# Fitting an antibody Fv to an AfsR/SARP family regulator

The starting design is an antibody Fv that sits against helices and loops of an AfsR/SARP family transcriptional regulator from Micromonosporaceae, possibly a single domain of it. All structures and binding outcomes here come from prediction, not measurement.

Target: MTVQFRVLGPPEVVRNGRVVPLGGPKQQALLALFLLRPNRFVAAGWLVDALWDARPPASAQTTLRTYVAGLRRAVEPQRSHREPARVLRSHPRGYELRVDADAVDADGVLGG

Starting design: VH: EVQLVESGGGLVQPGGSLRLSCAASGYQFRPAIKNWVRQAPGKGLEWMGWIINGPTLKIYADSVKGRFTFSLDTSKSTAYLQMNSLRAEDTAVYYCARVNDLYNASYWGQGTLVTVSS VL: DIQMTQSPSSLSASVGDRVTITCKASQNIYNDGAWYQQKPGKAPKALIYSASKKASGVPYRFSGSGSGTDFTLTISSLQPEDFATYYCQQDLQPPYTFGQGTKVEIK

Structure prediction before any mutation:
């Protein structure tokens, strides 16, 4: 199973050559936030502040968890609930999206 | 080669307005974080905020919130910083910067000087 | 806001010396510390990301270490071109605060 990320337009998850629906604008924004800090711990509070411009509704934490679960299903749909997440990992108070450098359609920035 | 070039700096009176541009070349990356950082003469670095495209998200530092607005024109690969209600303490060199953690790289422009004085 | 406190504020060292600059965060920032070099009249240049990962094109003599609240930039053998001001930064959460800077003078 091949998972790719498109970022030269609206952020998209592509699985086996097909775009996986992520939902509305906030779910797409969540993917963008992870792709801008790939392979790093991203605090849940940071995500909440970014997604709601530092004015979160009372339900923001629950809504974020729902968005993360949806994104996790998009990037690893065959994971059983007993297996550790390998791509979108949970940590205490945050998350991490593991991304190989060649899995993103971003412009290849040459070292320099 | 990735390049960022700031422009639009200059002398402005307190209470005035100014728009800075940050033009990017050598890549067509979206989404991208464009950070704005400033440095008052002889002082350290101050992070001012960032903007990303697609969808557009913005975060401002408290020191500029309400007075400064970030925007993007992705067709021109250009970020803008609209500065209103300028104060003497806004005098600084203004940088735009893009970080790409996938490749452990960052790109900074050369900076543009904004001077706010009577 | 997370405060980043650098030490020392300035230092003088000879070519070939080992130089160590430290940075202390006011709270746990995990590995989200970065280091920058800025020469007079120039934009900052990234040296270290994620506490210890070297940015592209950075000489081997630069290394970063630490986690949690305590971070260190080390220059193993100071060269004349290393005259600059060095800044640490946390990028865990906004505002992405910088340290006050450390000016390195070569004598």
């Amino acid at each position: 199973m091949t998972v790719q990320f498109r970022v030269l337009g609206p952020p998209e998850v592509v699985r086996n050559g097909r775009v996986v629906p992520l939902g509305g604008p906030k779910q797409q924004a969540l993917l963008a936030l992870f792709l801008l800090r790939p392979n790093r711990f991203v605090a849940a509070g940071w995500l909440v502040d970014a997604l709601w411009d530092a004015r979160p509704p009372a339900s923001a934490q629950t809504t974020l968890r729902t968005y993360v679960a949806g994104l996790r299903r998009a990037v690893e749909p065959q994971r059983s609930h007993r297996e550790p997440a390998r791509v979108l990992r949970s940590h205490p108070r945050g998350y991490e999206l593991r991304v190989d450098a060649d899995a993103v359609d971003a412009d290849g920035v040459l070292g320099g | 080669e990735v390049q960022l070039v700031e422009s639009g700096g200059g002398l402005v009176q307190p209470g005035g307005s100014l728009r800075l541009s940050c033009a990017a070349s050598g890549y067509q990356f979206r989404p991208a974080i464009k950070n704005w950082v400033r440095q008052a003469p002889g002082k350290g670095l101050e992070w001012m905020g960032w903007i990303i495209n697609g969808p557009t998200l913005k975060i401002y530092a408290d020191s500029v919130k309400g007075r400064f607005t970030f925007s993007l024109d992705t067709s021109k690969s250009t970020a803008y910083l609209q500065m209103n209600s300028l104060r003497a303490e806004d005098t600084a060199v203004y940088y735009c910067a893009r970080v790409n953690d996938l490749y452990n790289a960052s790109y900074w422009g050369q900076g543009t000087l904004v001077t706010v004085s009577s | 806001d997370i405060q980043m406190t650098q030490s020392p504020s300035s230092l003088s060292a000879s070519v070939g010396d080992r130089v160590t600059i430290t940075c202390k965060a006011s709270q746990n920032i995990y590995n989200d510390g970065a280091w920058y070099q800025q020469k007079p009249g120039k934009a900052p240049k990234a040296l270290i990301y994620s506490a210890s990962k070297k940015a592209s094109g950075v000489p081997y003599r630069f290394s970063g270490s630490g986690s949690g609240t305590d971070f260190t930039l080390t220059i193993s053998s100071l060269q004349p071109e290393d005259f600059a001001t060095y800044y640490c930064q946390q990028d865990l959460q906004p505002p992405y605060t910088f340290g006050q800077g450390t000016k390195v003078e070569i004598k």

H: and L: mark heavy- and light-chain residues, numbered sequentially rather than by an antibody scheme; unprefixed residues are the target's. CDR-H1 and CDR-H2 cover a hydrophobic surface around Leu36, while CDR-H3 and the light chain meet Arg37, Arg40 and Phe41. Each mutant is compared with the parent sequence, the best design so far.

## 1. H:Gln28Arg/L:Tyr96Leu

H:Gln28 in CDR-H1 grazes Leu8, and L:Tyr96 in CDR-L3 hydrogen-bonds to Trp46. What do these mutations do?

Result: The pair is computed to be neutral, so the parent stays. Arginine only brushes Leu8 and Leu110, and leucine finds no steady contact. The tyrosine's hydrogen bond appears dispensable.

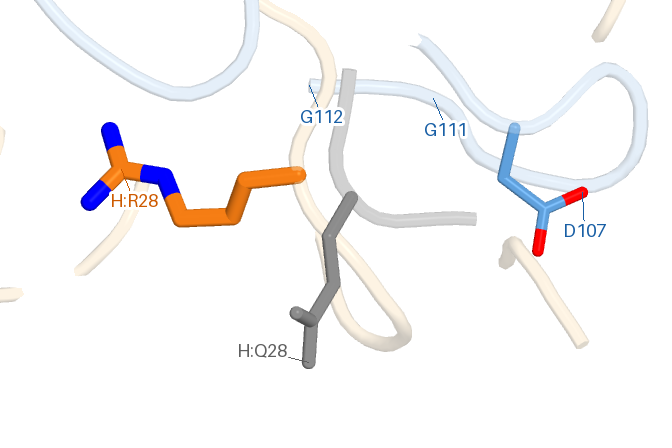
H:Gln28Arg near Asp107, Gly111 and Gly112, with the old side chain gray, the new one orange and target residues blue. Each close-up shows one of several predicted models, with close polar atoms joined by dashes; the discussion ignores those that don't recur across predictions.

## 2. H:Lys58Ala/H:Asp101Ser

H:Lys58 in CDR-H2 skims Asp53, while H:Asp101 in CDR-H3 forms a salt bridge with Arg40. What happens with smaller, uncharged residues?

Result: This mutant is computed to be unfavorable and is dropped. It has no reliably modelled pose, so contacts cannot explain the result or single out either mutation.

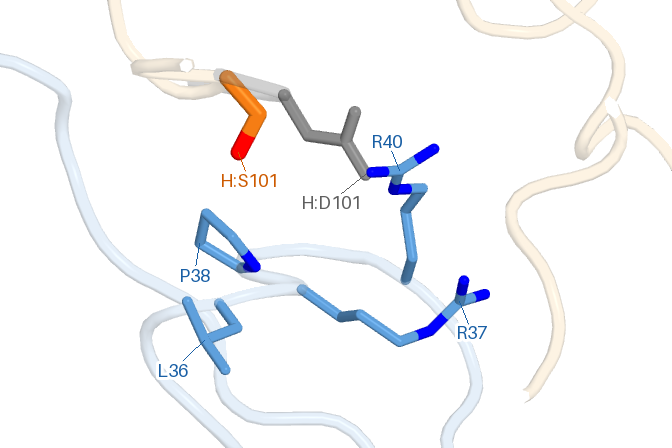
H:Asp101Ser beside Leu36, Arg37, Pro38 and Arg40.

## 3. L:Asp32Asn

L:Asp32 in CDR-L1 makes salt bridges with Arg37 and Arg40. How does its neutral counterpart fare?

Result: The mutation is computed to be favorable and enters the parent sequence. Asparagine hydrogen-bonds to Arg40 and the Phe41 backbone. Its amide can both donate and accept, which may suit this spot better than another charge when two other binder aspartates already reach Arg40.

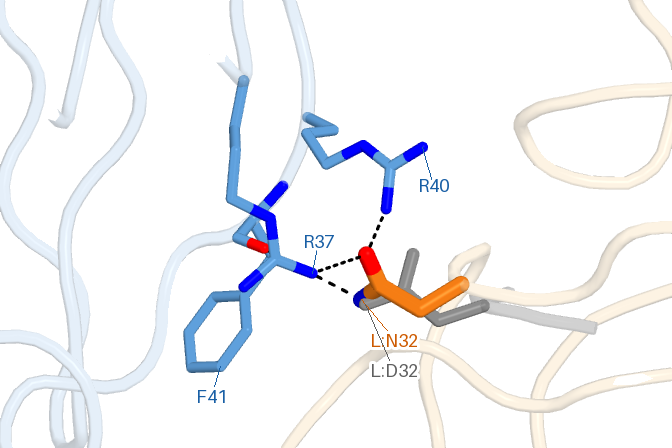
L:Asp32Asn with Arg37, Arg40 and Phe41.

## 4. H:Pro31Leu/H:Leu57Ile/H:Lys58Ile

H:Pro31 in CDR-H1 now rests on Val7 and Leu36. In CDR-H2, H:Leu57 touches Leu33 and H:Lys58 skims Asp53. What follows from changing all three?

Result: Computed to be favorable, the trio carries forward. H:Leu31 contacts Pro11, Ala32, Leu35 and Leu36, H:Ile57 adds Ala50, and H:Ile58 stays marginal. Broader hydrophobic coverage is a plausible cause, though no single mutation can be credited.

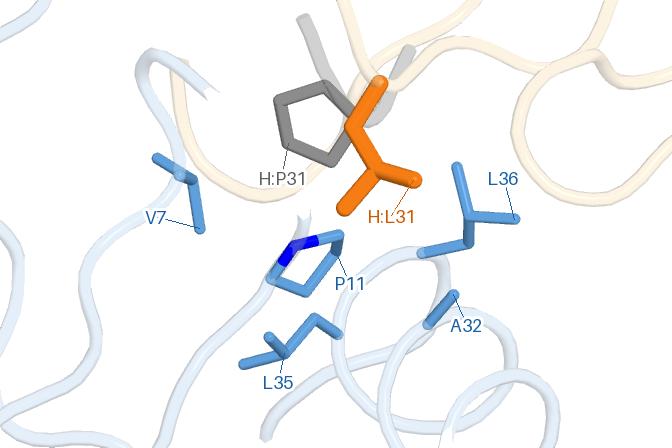
H:Pro31Leu among Val7, Pro11, Ala32, Leu35 and Leu36.

## 5. H:Leu31Phe/L:Pro94Thr

H:Leu31 lies against Pro11, Ala32, Leu35 and Leu36, and L:Pro94 in CDR-L3 against Trp46. How do an aromatic ring and a small polar residue compare?

Result: Together they are computed to be favorable, giving a new parent. Phenylalanine keeps leucine's partners and adds Val7, while threonine only grazes Trp46 and Asp49. The ring may fill the nonpolar patch more fully, but its effect is not isolated.

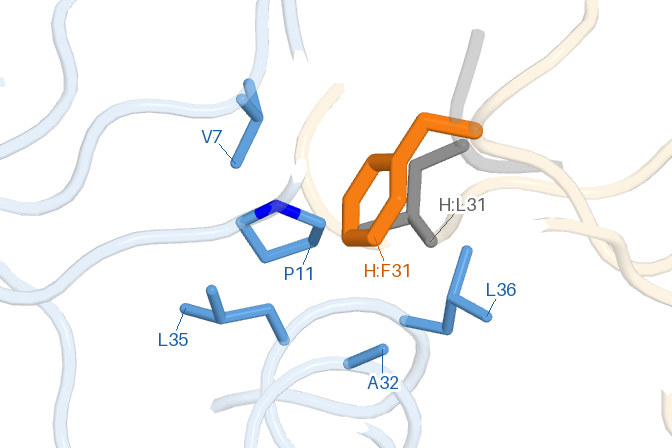
H:Leu31Phe amid Val7, Pro11, Ala32, Leu35 and Leu36.

## 6. H:Asp101Gln/L:Asn31Ile

H:Asp101 touches Pro38 and pairs with Arg40. L:Asn31 in CDR-L1 leans on Arg40 and hydrogen-bonds to the Phe41 backbone. What if both change?

Result: The mutant is computed to be strongly unfavorable and is discarded. Glutamine still hydrogen-bonds to Arg40, but isoleucine has no lasting contact. Weakening two polar links to one loop may be the cost, with each share unknown.

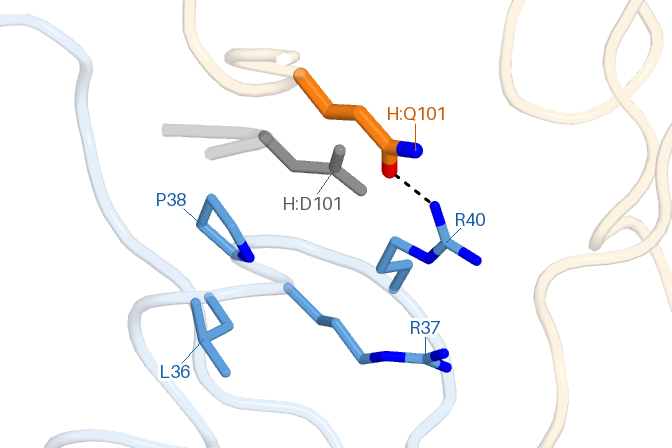
H:Asp101Gln near Leu36, Arg37, Pro38 and Arg40.

## 7. H:Ile33Phe

H:Ile33 in CDR-H1 contacts Leu36 and Trp46. What does a larger hydrophobic residue do here?

Result: Phenylalanine is computed to be favorable and joins the parent sequence. It retains both contacts and reaches Arg37, while CDR-H3 gains packing against Ala101 and Leu110. The nonpolar ring probably fills the space between Leu36, Arg37 and Trp46 better.

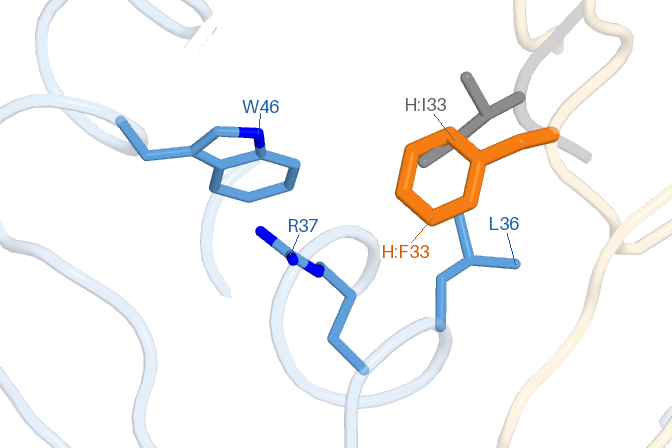
H:Ile33Phe with Leu36, Arg37 and Trp46.

## 8. L:Tyr30Leu/L:Asp91Thr

L:Tyr30 in CDR-L1 rests on Phe41. L:Asp91 in CDR-L3 forms salt bridges with Arg37 and Arg40, plus a backbone hydrogen bond to Arg37. How does replacing both turn out?

Result: The combination is computed to be strongly unfavorable, and the parent stands. Leucine still meets Phe41 and threonine hydrogen-bonds to both arginines, but the salt bridges vanish. Lost charge pairing is the likelier cause, although the missing ring may contribute.

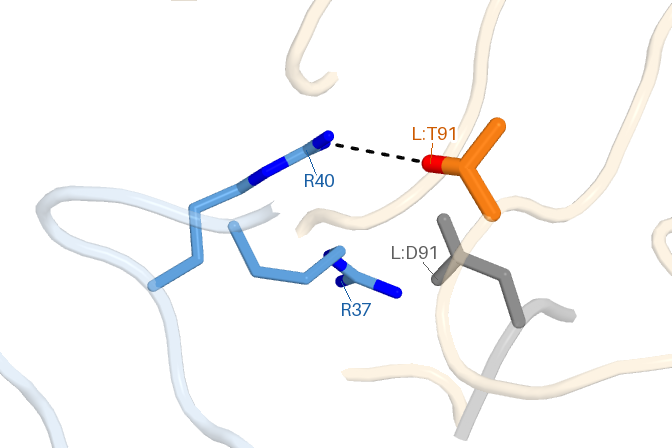
L:Asp91Thr beside Arg37 and Arg40.

## 9. H:Asp101Thr

H:Asp101 pairs with Arg40 and shares a backbone hydrogen bond with Leu36. What does threonine alone do?

Result: The change is computed to be neutral and is not kept. Threonine makes only glancing contacts, while the light chain gains hydrogen bonds to Arg37 and Phe41. This salt bridge seems replaceable.

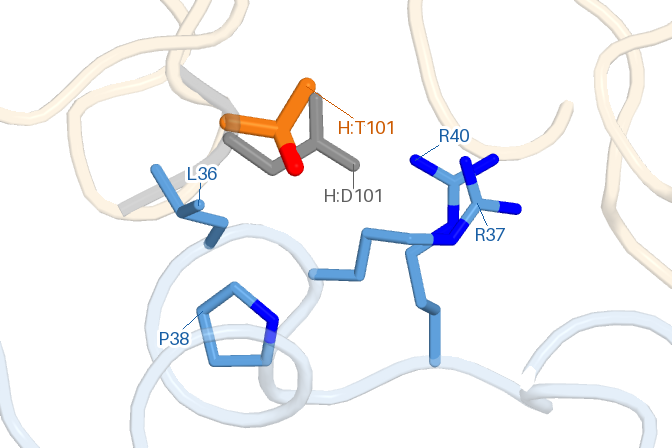
H:Asp101Thr near Leu36, Arg37, Pro38 and Arg40.

## 10. H:Phe31Leu/H:Pro55Ile/H:Asp101Arg

H:Phe31 covers Val7, Leu35, Leu36 and Ala106, H:Pro55 in CDR-H2 touches Ala29, and H:Asp101 engages Leu36 and Arg40. What is the combined effect?

Result: The set is computed to be unfavorable and is rejected. Leucine contacts just Ala32 and Leu36, isoleucine adds Ala32, and arginine merely brushes Leu36 and Pro38. A positive charge near Arg40 could be repelled, and thinner packing at H:31 may add to the loss.

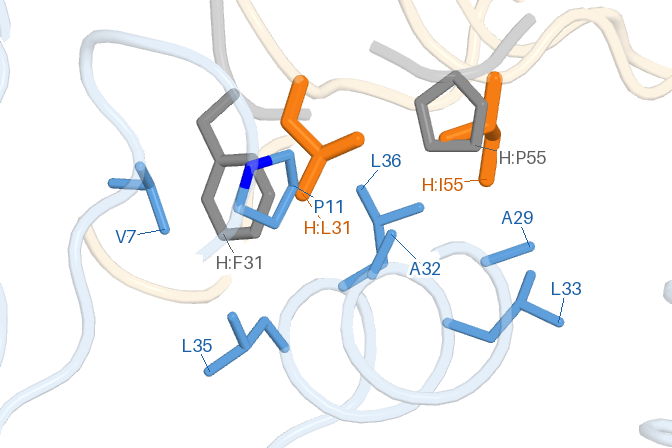
H:Phe31Leu and H:Pro55Ile with target residues including Val7, Ala29, Ala32 and Leu36.

## 11. H:Phe31Leu/H:Asp101Gly/L:Leu92Gly

H:Phe31 sits on the Leu36 patch, H:Asp101 engages Leu36 and Arg40, and L:Leu92 in CDR-L3 touches Phe41 and Ala43. What happens when all three shrink?

Result: Computed to be neutral, this mutant leaves the parent in place. Leucine contacts Pro11, Leu35 and Leu36, H:Gly101 preserves the backbone bond, and L:Gly92 makes little contact. A new hydrogen bond from L:Thr94 to Asp49 may offset the losses.

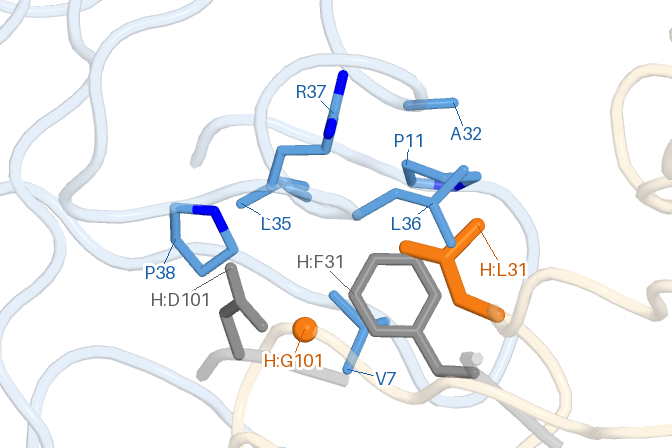
H:Phe31Leu and H:Asp101Gly with target residues including Pro11, Leu35, Leu36 and Pro38.

## 12. H:Asp101Glu

H:Asp101 links to Arg40 and the Leu36 backbone. Does a longer acid make a difference?

Result: Glutamate is computed to be neutral, so aspartate stays. It keeps the salt bridge and touches Pro38 but loses the backbone bond, apparently an even trade.

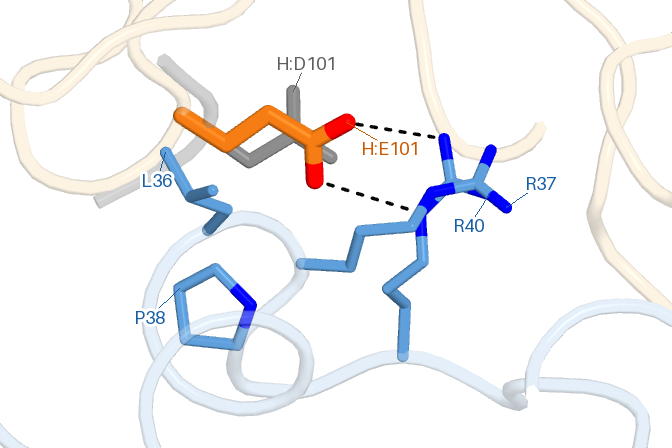
H:Asp101Glu beside Leu36, Arg37, Pro38 and Arg40.

## 13. H:Tyr107Asn

H:Tyr107 in CDR-H3 lies against Leu110, near the target's C-terminus. How does a small amide compare?

Result: This mutation is computed to be neutral and is not adopted. Asparagine has no steady partner, suggesting that the tyrosine's packing contributes little.

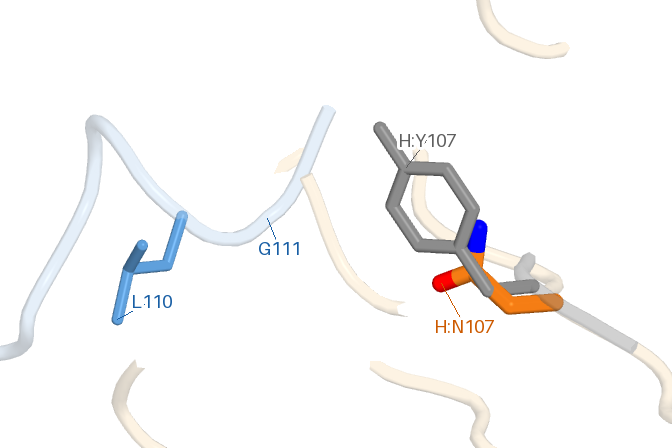
H:Tyr107Asn near Leu110 and Gly111.

## 14. H:Phe33Tyr

H:Phe33 nestles against Leu36, Arg37 and Trp46. What does an added hydroxyl do?

Result: Tyrosine is computed to be strongly unfavorable, so phenylalanine remains. The ring keeps Leu36 and Trp46 but loses Arg37, and CDR-H3 loses Ala101. The hydroxyl may crowd the site or be buried without a partner.

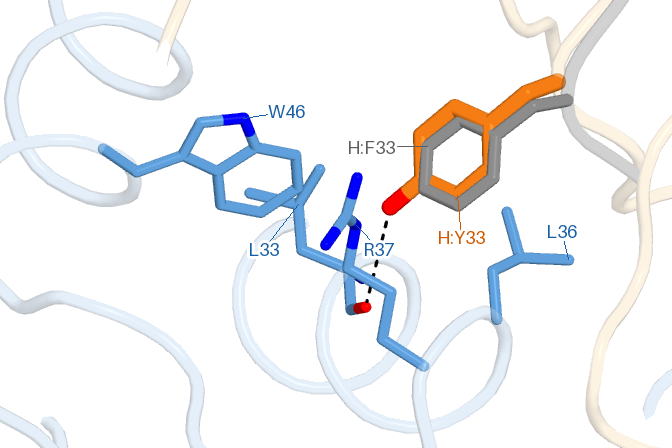
H:Phe33Tyr among Leu33, Leu36, Arg37 and Trp46.

## 15. H:Arg30Asn/H:Tyr107Asn/L:Tyr96Asn

H:Arg30 in CDR-H1 now just grazes Leu8, H:Tyr107 touches Leu110, and L:Tyr96 hydrogen-bonds to Trp46. How do three asparagines fare?

Result: The mutant is computed to be neutral, and the parent is unchanged. None of the three holds a steady contact, so the original side chains seem to carry little of the interface.

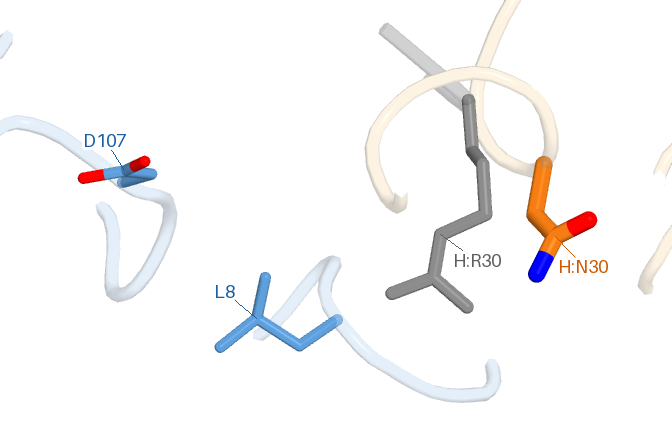
H:Arg30Asn near Leu8 and Asp107.

## 16. H:Leu102Tyr/H:Tyr107Ile/L:Tyr96Thr

H:Leu102 in CDR-H3 contacts Pro38, Ala101 and Val104, while H:Tyr107 meets Leu110 and L:Tyr96 meets Trp46. What comes of replacing them together?

Result: These mutations are computed to be neutral and are not retained. H:Tyr102 touches Pro38, Val99 and Val104 and hydrogen-bonds to the backbone of Asp100, Asp102 and Ala103; the other two lose contact. The new bonds may only repay the cost of displacing water.

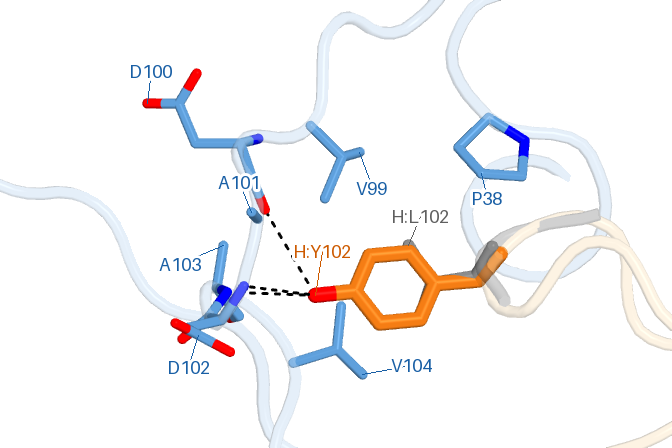
H:Leu102Tyr with Pro38 and the stretch from Val99 to Val104.

## What does this target want?

Mutant 7 is the best design, predicted to bind far better than the start, with a confidently modelled interface. It carries H:Pro31Phe/H:Ile33Phe/H:Leu57Ile/H:Lys58Ile/L:Asp32Asn/L:Pro94Thr.

Final design: VH: EVQLVESGGGLVQPGGSLRLSCAASGYQFRFAFKNWVRQAPGKGLEWMGWIINGPTIIIYADSVKGRFTFSLDTSKSTAYLQMNSLRAEDTAVYYCARVNDLYNASYWGQGTLVTVSS VL: DIQMTQSPSSLSASVGDRVTITCKASQNIYNNGAWYQQKPGKAPKALIYSASKKASGVPYRFSGSGSGTDFTLTISSLQPEDFATYYCQQDLQTPYTFGQGTKVEIK

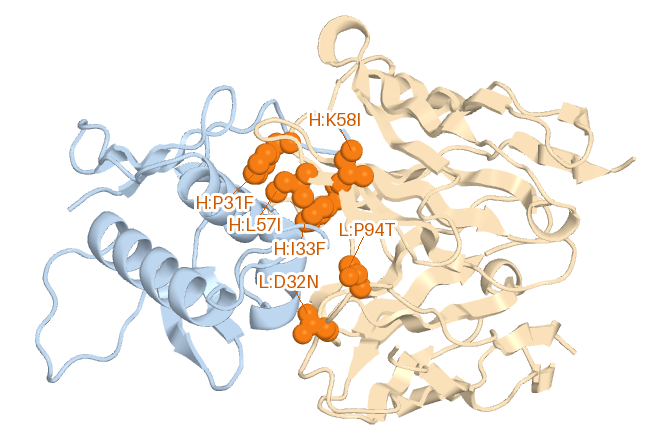
The whole final complex, with the target pale blue, the binder pale orange and side chains that differ from the start as orange spheres.

The predictions favor hydrophobic coverage around Leu36: phenylalanine at H:33, a large nonpolar residue at H:31, and aliphatic support from H:57. Along the loop from Arg37 to Phe41, they favor a neutral amide at L:32 and keeping L:Asp91, L:Tyr30 and L:Asn31, though those three were changed only in combinations.

H:101 tolerates aspartate, glutamate or threonine, and H:107 and L:96 appear permissive. The predictions argue against tyrosine at H:33 and, less certainly, against a positive charge at H:101 or stripping several polar links from the target's arginine-bearing loop at once.